The target is the phage gp6-like head-tail connector protein from Hyphomicrobiales.

Target sequence: MALVTVDQVNLALRLELVDADERIPDIELKISQAEDAVIDYLKKPDHGWDQTTVPGRVSAAILLVIQSLLDVADTGGLLPGLGSGDPKNPVVALLYRLRDPAIA

Starting minibinder: SLNDPVMSLITVRVRKSELTFAQRERISKDFTARFLRDLGAGYVDILVAPEEKPDHVKVHVAIELANRAAFDRLAAREDELKRRLVETVNGQ

This is the structural model for those sequences.
Amino acid sequence: MALVTVDQVNLALRLELVDADERIPDIELKISQAEDAVIDYLKKPDHGWDQTTVPGRVSAAILLVIQSLLDVADTGGLLPGLGSGDPKNPVVALLYRLRDPAIA
Amino acid sequence: SLNDPVMSLITVRVRKSELTFAQRERISKDFTARFLRDLGAGYVDILVAPEEKPDHVKVHVAIELANRAAFDRLAAREDELKRRLVETVNGQ
């Protein structure tokens, strides 16, 4: 589950968090939302990854979603187009070749 | 840990209404070759996405750096890299 940490988000997005920063609970929620959405898009609930084995493309996708969720002015967001597989969505562009082809 | 890879995400918005696939590929290759090669990046992806507003695009650069020291060197140059990224997009 924990593929990306608060410290990784802090560094990657330049958030400049302080100790016991009041933003941390919101960031933790957004990490959970982003990880769930990306893993669901990939259809890999049993991926077996952790913070050190997660592919860079997957981490980048999670961070893109988190950045979008943190941007209050971003009314388009990245999550609506992810479920539909919109090729203009940068998360789709990153991940589509990693997606597990479902065997129905 | 200071020895673990560190992902950096840089995003700019550029006033530009439309980019073809060929333009996007040139932006990715040109920016990577000119400005990212000397940073010791292990993973690099450059994504150009249309915005909901028709006269802008977002350009995201995802860069995995080998360690915290490499990340700090990139972070010290972030404003320069953003300017160069905007210039690279505008050159198309």
């Amino acid at each position: 589950m924990a593929l990306v940490t608060v410290d990784q988000v802090n560094l990657a997005l330049r958030l400049e968090l302080v100790d016991a920063d009041e933003r941390i609970p919101d960031i933790e929620l957004k990490i959970s939302q982003a990880e769930d959405a990306v893993i669901d898009y990939l259809k890999k609930p049993d991926h077996g990854w952790d913070q050190t084995t997660v592919p860079g493309r997957v981490s980048a996708a999670i961070l893109l979603v988190i950045q979008s969720l943190l941007d209050v002015a971003d009314t388009g967001g990245l999550l609506p187009g992810l479920g539909s597989g919109d090729p203009k969505n940068p998360v789709v562009a990153l991940l589509y070749r990693l997606r597990d082809p479902a065997i129905a | 840990s200071l020895n673990d890879p560190v992902m950096s995400l840089i995003t700019v918005r550029v006033r530009k209404s439309e980019l073809t696939f060929a333009q996007r590929e040139r932006i990715s290759k040109d920016f990577t070759a000119r400005f990212l090669r000397d940073l010791g990046a292990g993973y690099v992806d450059i994504l150009v996405a249309p915005e909901e507003k028709p006269d802008h695009v977002k350009v995201h650069v995802a860069i995995e750096l080998a360690n915290r020291a490499a990340f700090d060197r990139l972070a010290a140059r972030e404003d320069e890299l953003k300017r160069r990224l905007v210039e690279t997009v505008n050159g198309q």

All structures and changes in binding described here are computed predictions, not laboratory measurements.

What does E51Q do to binder Glu51, a second-strand residue with no steady target contact?

Prediction: Binding is essentially unchanged. Gln51 finds no lasting partner either, so this charge seems to matter little to the starting design, which remains the incumbent.

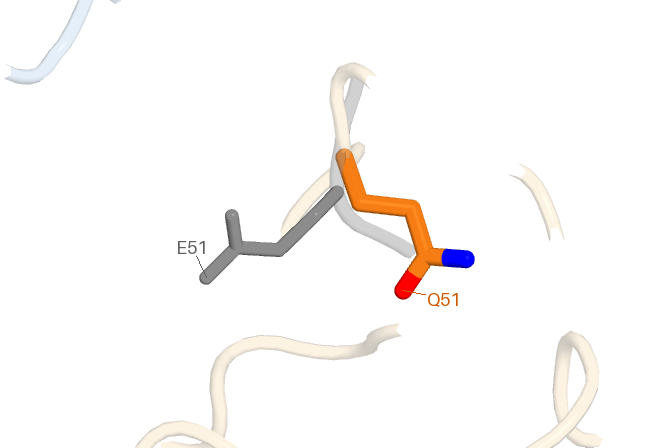
E51Q, with no target residue near enough to draw; close-ups show the old side chain in gray, the new one in orange and target residues in blue. Dashes in these pictures mark polar contacts in a single prediction; the text counts only contacts that most of the models share.

Binder His60, on the third strand, rests against target Leu64 and Pro90. How does the H60R mutant fare?

Prediction: The substitution greatly weakens binding and is dropped. Arg60 keeps Leu64 and forms a salt bridge with target Asp74, but loses Pro90. Binder Leu9 and Thr11 also lose their contacts with target Gln67. The long, charged side chain probably fits poorly where the compact ring sat, disturbing the neighboring strand.

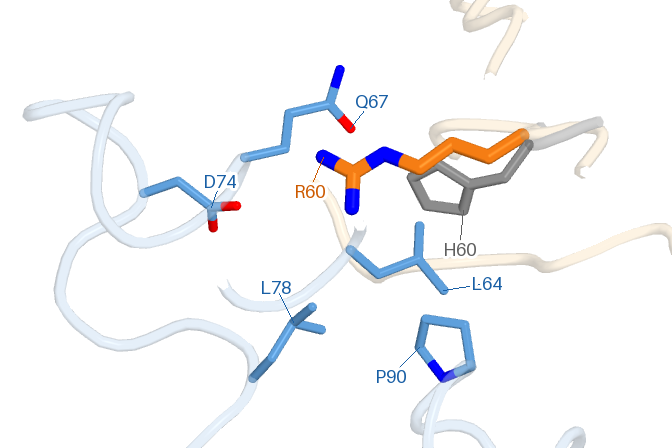
H60R with target Leu64, Gln67, Asp74, Leu78 and Pro90.

On the binder's second helix, Glu78 lies against target Arg14 and forms a salt bridge with it. What happens when E78D shortens the side chain?

Prediction: Binding strengthens, and this mutant becomes the incumbent. Asp78 retains the salt bridge without the additional packing. With one less methylene, it may hold the charge in place at a smaller cost in flexibility.

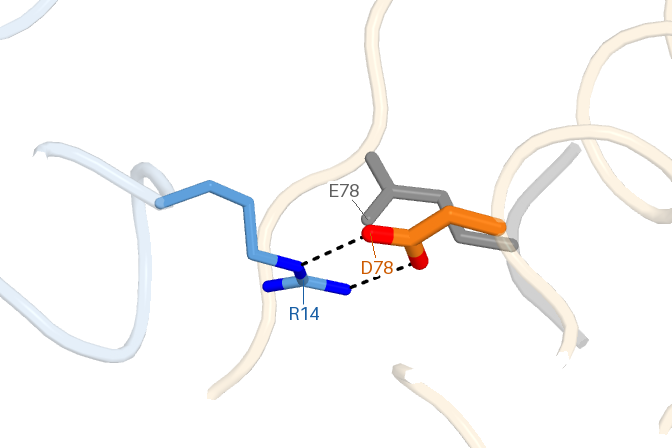
E78D with target Arg14.

Binder Leu9, on the first strand, makes a backbone hydrogen bond with target Ala12 and nestles among target Leu13, Leu63, Leu64 and Gln67. What is the effect of L9W?

Prediction: Binding weakens sharply, so Leu9 stays. The mutant cannot be placed reliably on the target, leaving its contacts uncertain. Tryptophan is probably too bulky for a largely hydrophobic site that accommodates leucine.

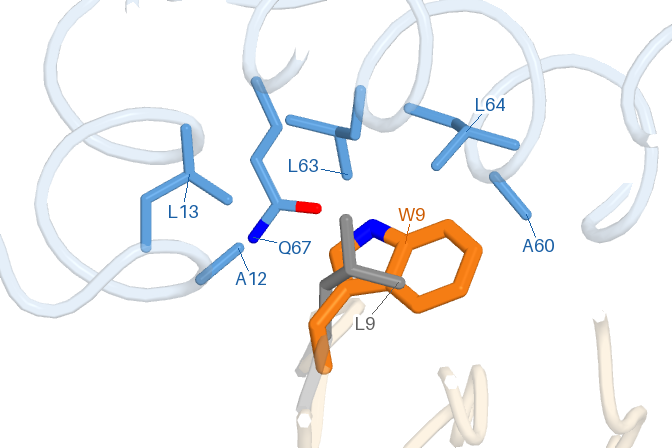
L9W with target Ala12, Leu13, Ala60, Leu63, Leu64 and Gln67.

In the incumbent, Glu18 reaches from a binder loop to form a salt bridge with target Lys88. Where does E18S leave binding?

Prediction: It stays about level, and the substitution is not kept. Ser18 has no steady target contact, and binder Tyr43 loses touch with target Gly56. The salt bridge may be worth little because water competes for both charges.

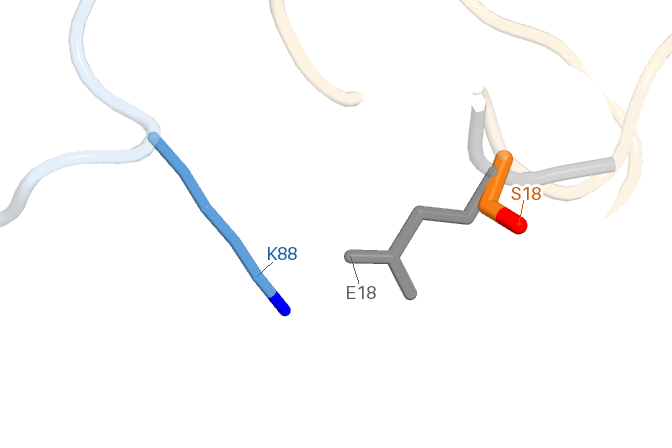
E18S with target Lys88.

Binder Arg68, on the second helix, leans on target Leu11. What follows from R68N?

Prediction: This mutant binds far more weakly and is set aside. Asn68 only grazes Leu11, and binder Glu52 loses a hydrogen bond to target Thr75. Arginine's long hydrocarbon stem likely covers the leucine in a way that short, polar asparagine cannot.

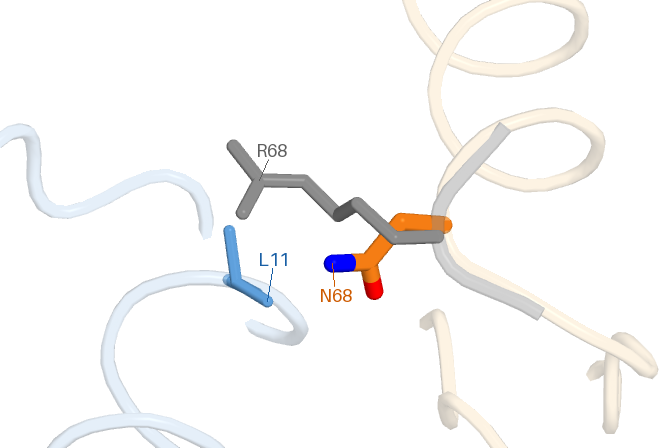
R68N with target Leu11.

Tyr43, in a binder loop, sits against target Gly56 and Arg57. What comes of removing its hydroxyl with Y43F?

Prediction: There is no appreciable change in binding, and the incumbent stands. Phe43 touches the same two residues, suggesting that the ring supplies the contact without help from the hydroxyl.

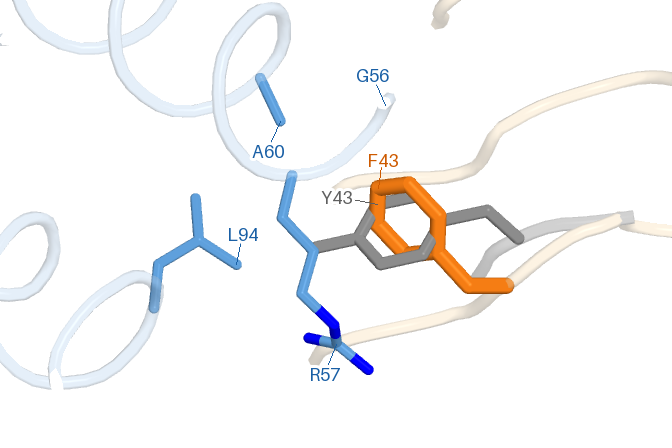
Y43F with target Gly56, Arg57, Ala60 and Leu94.

Binder Leu74, on the second helix, just brushes target Arg14. How does the polar substitution L74Q compare?

Prediction: The two designs bind about equally, so Leu74 remains. Gln74 makes a hydrogen bond to Arg14, but that bond may only repay the cost of displacing water from the two groups.

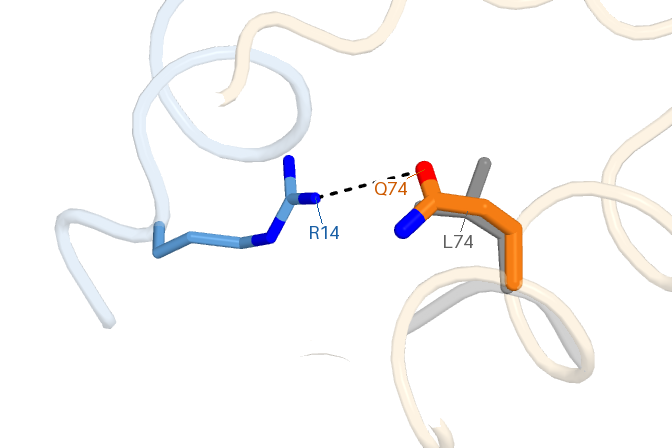
L74Q with target Arg14.

Pro50, on the binder's second strand, contacts target Lys88. What does P50F bring about?

Prediction: The substitution strengthens binding and joins E78D in the incumbent. Phe50 itself only skims target Lys88, Asn89 and Pro90, but the interface shifts around it. Binder Leu47 gains contact with target Arg57, and binder Ala49 with target Leu94, while binder Glu51 approaches the like charge of target Asp74. Binder Val6, Glu18 and Tyr43 lose their respective contacts with target Leu11, Lys88 and Gly56. The benefit may come from a reseated strand, though these mixed changes do not establish a cause.

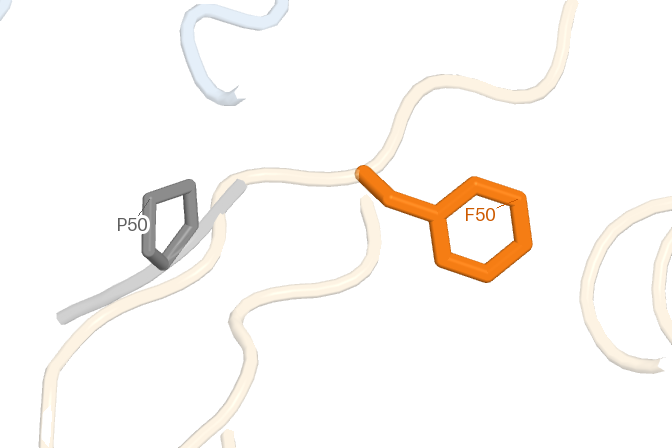
P50F, with the old binder laid onto the new pose and no target residue near enough to draw.

Thr20 lies in a binder loop without a stable target partner. Does T20S make a difference?

Prediction: Binding holds steady, and the mutant is not adopted. Ser20 also lacks a partner, so the missing methyl seems unimportant. Binder Val6 regains contact with target Leu11, to no evident benefit.

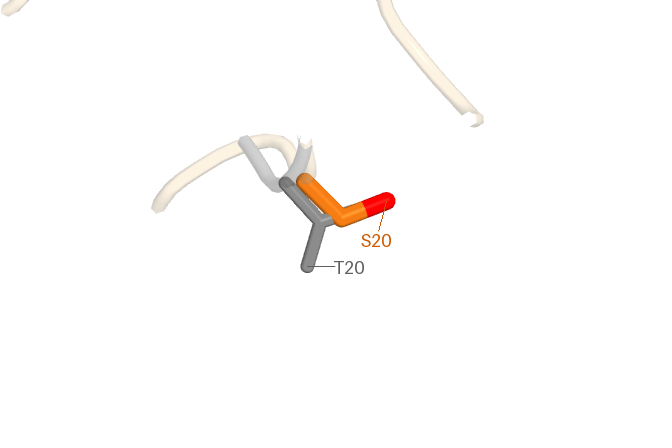
T20S, with no target residue near enough to draw.

Binder Ala49, on the second strand, now fits against target Pro90 and Leu94. What happens when A49S adds a hydroxyl?

Prediction: Binding neither strengthens nor weakens noticeably, and Ala49 is retained. Ser49 keeps both contacts, probably because it is still small. Binder Glu52 gains a salt bridge with target Lys88, and binder Val6 again meets target Leu11.

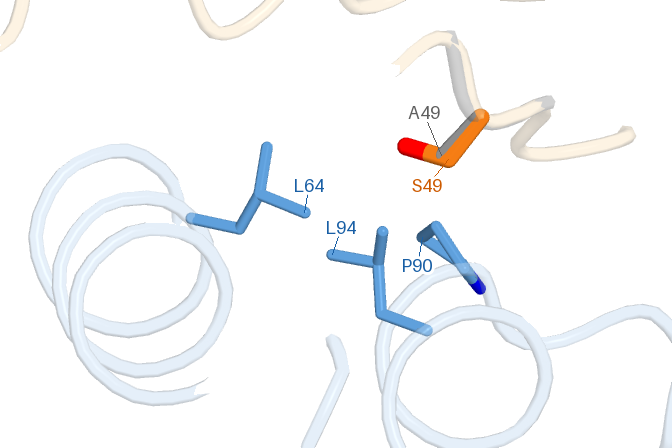
A49S with target Leu64, Pro90 and Leu94.

Phe71, on the binder's second helix, presses against target Leu11. How does binding respond to F71Y?

Prediction: It remains much the same, as the incumbent keeps its place. Tyr71 preserves the packing and adds a hydrogen bond to the backbone of Leu11, which binder Val6 also touches. The shared aromatic ring appears to matter more than the extra bond.

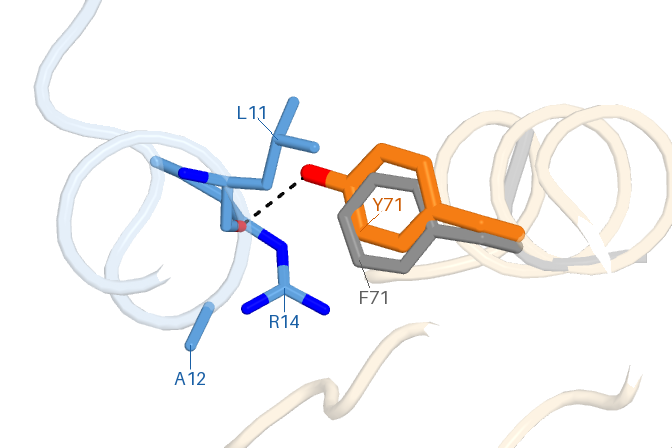
F71Y with target Leu11, Ala12 and Arg14.

Binder Leu47, on the second strand, lies alongside target Arg57 and Leu94. What does a positive charge from L47R do here?

Prediction: Binding is practically unaltered, and the substitution is left behind. Arg47 maintains both contacts despite the like charge of Arg57. Its stem may stand in for leucine while its charged tip stays in water.

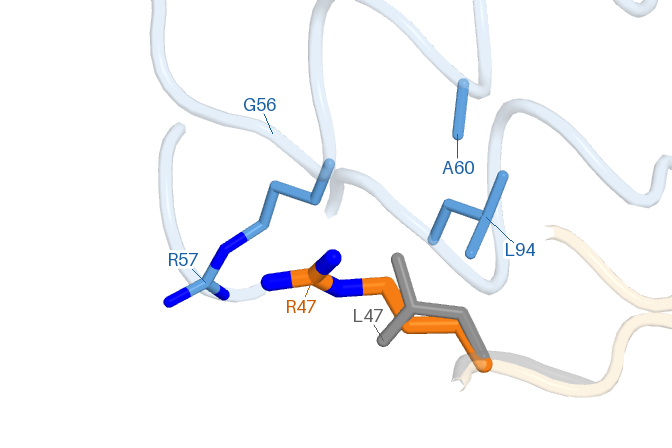
L47R with target Gly56, Arg57, Ala60 and Leu94.

Asp30, on the binder's first helix, has no persistent contact with the target. What results from neutralizing it with D30N?

Prediction: The mutant binds about as well as the incumbent and does not replace it. Asn30 likewise stays off the interface, which probably explains the tolerance. The contact between binder Val6 and target Leu11 reappears.

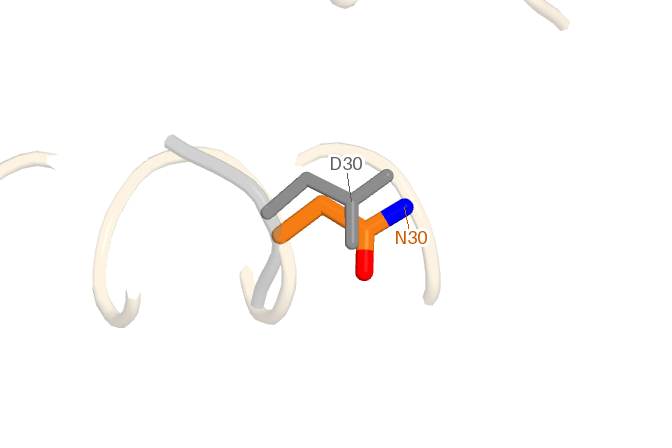
D30N, with no target residue near enough to draw.

Binder Glu52, on the second strand, touches target Lys88, and their backbones share a hydrogen bond. What is the outcome of E52Q?

Prediction: No clear change in binding emerges, so Glu52 stays. Gln52 loses the hydrogen bond and makes only glancing contact with Lys88, while binder Val6 picks up target Leu11. As with E18S, a close hold on this lysine appears dispensable.

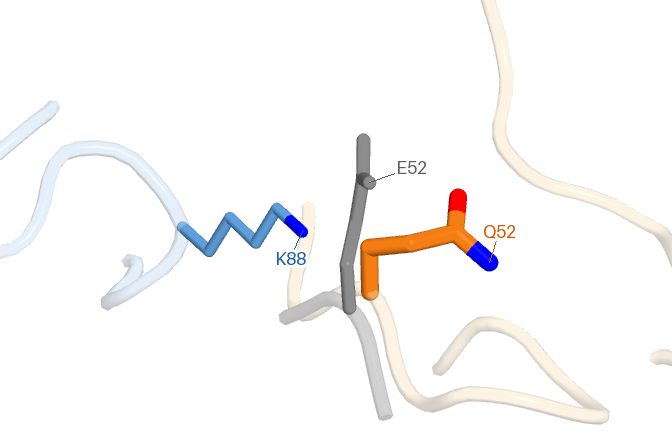
E52Q with target Lys88.

Binder Phe50 lightly contacts target Lys88, Asn89 and Pro90. How does the F50R mutant perform?

Prediction: It weakens binding, and Phe50 is kept. Arg50 brings a positive charge near Lys88. Binder Leu47, Ala49 and Glu51 lose their respective contacts with target Arg57, Leu94 and Leu78, while binder Val6, Glu18 and Tyr43 regain target Leu11, Lys88 and Arg57. Repulsion may contribute, but the partial return to the Pro50 contacts suggests that phenylalanine supports a strand placement that neither proline nor arginine does.

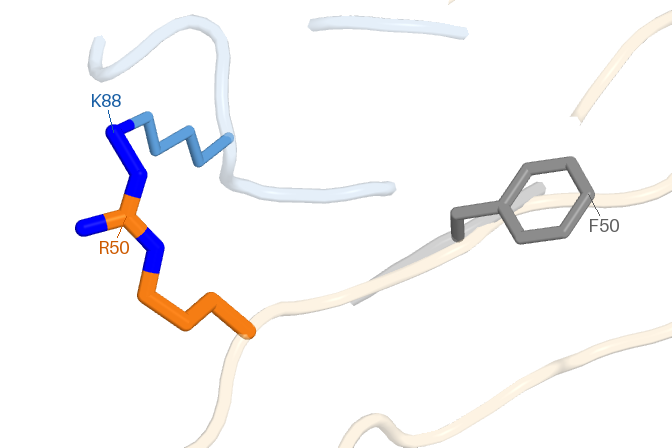
F50R with target Lys88, the old binder laid onto the new pose.

The best design overall carries E78D and P50F. It has a confidently modelled interface and is predicted to bind far more strongly than the starting minibinder.

Final sequence: SLNDPVMSLITVRVRKSELTFAQRERISKDFTARFLRDLGAGYVDILVAFEEKPDHVKVHVAIELANRAAFDRLAARDDELKRRLVETVNGQ

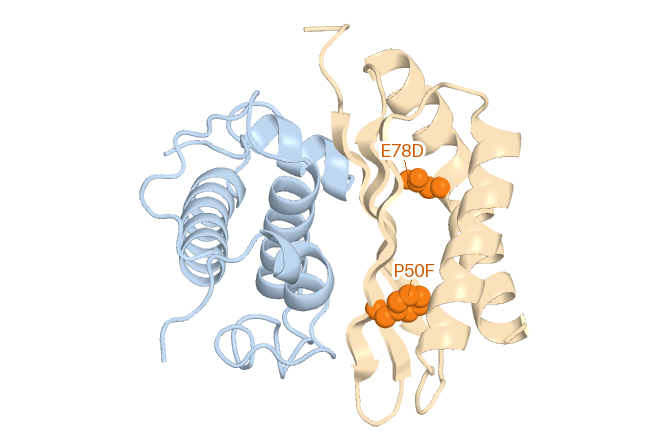
The whole final complex, with the target in pale blue, the binder in pale orange and the side chains that differ from the start as orange spheres.

For this target, the predictions favor closely fitted cover of its hydrophobic surface. That means leucine at binder position 9 against target Leu13, Leu63 and Leu64, and compact histidine at 60 against target Leu64 and Pro90. Target Leu11 is well served by a long side chain such as arginine at binder position 68 and an aromatic ring at 71. Binder Met7 and the hydrogen bonds from binder Ser8 and Thr11 to target Arg14 and Gln67 also belong to the interface, though these positions were never varied.

The predictions also prefer aspartate over glutamate at binder position 78, opposite target Arg14, and phenylalanine over proline or arginine at 50. Near target Leu94, binder position 47 accepts leucine or arginine, and 49 accepts alanine or serine. They argue against a bulky ring at binder position 9, arginine at 50 or 60, and a short polar residue at 68. An added hydrogen bond or salt bridge alone brings no dependable gain in predicted binding, and is a poor trade for existing packing.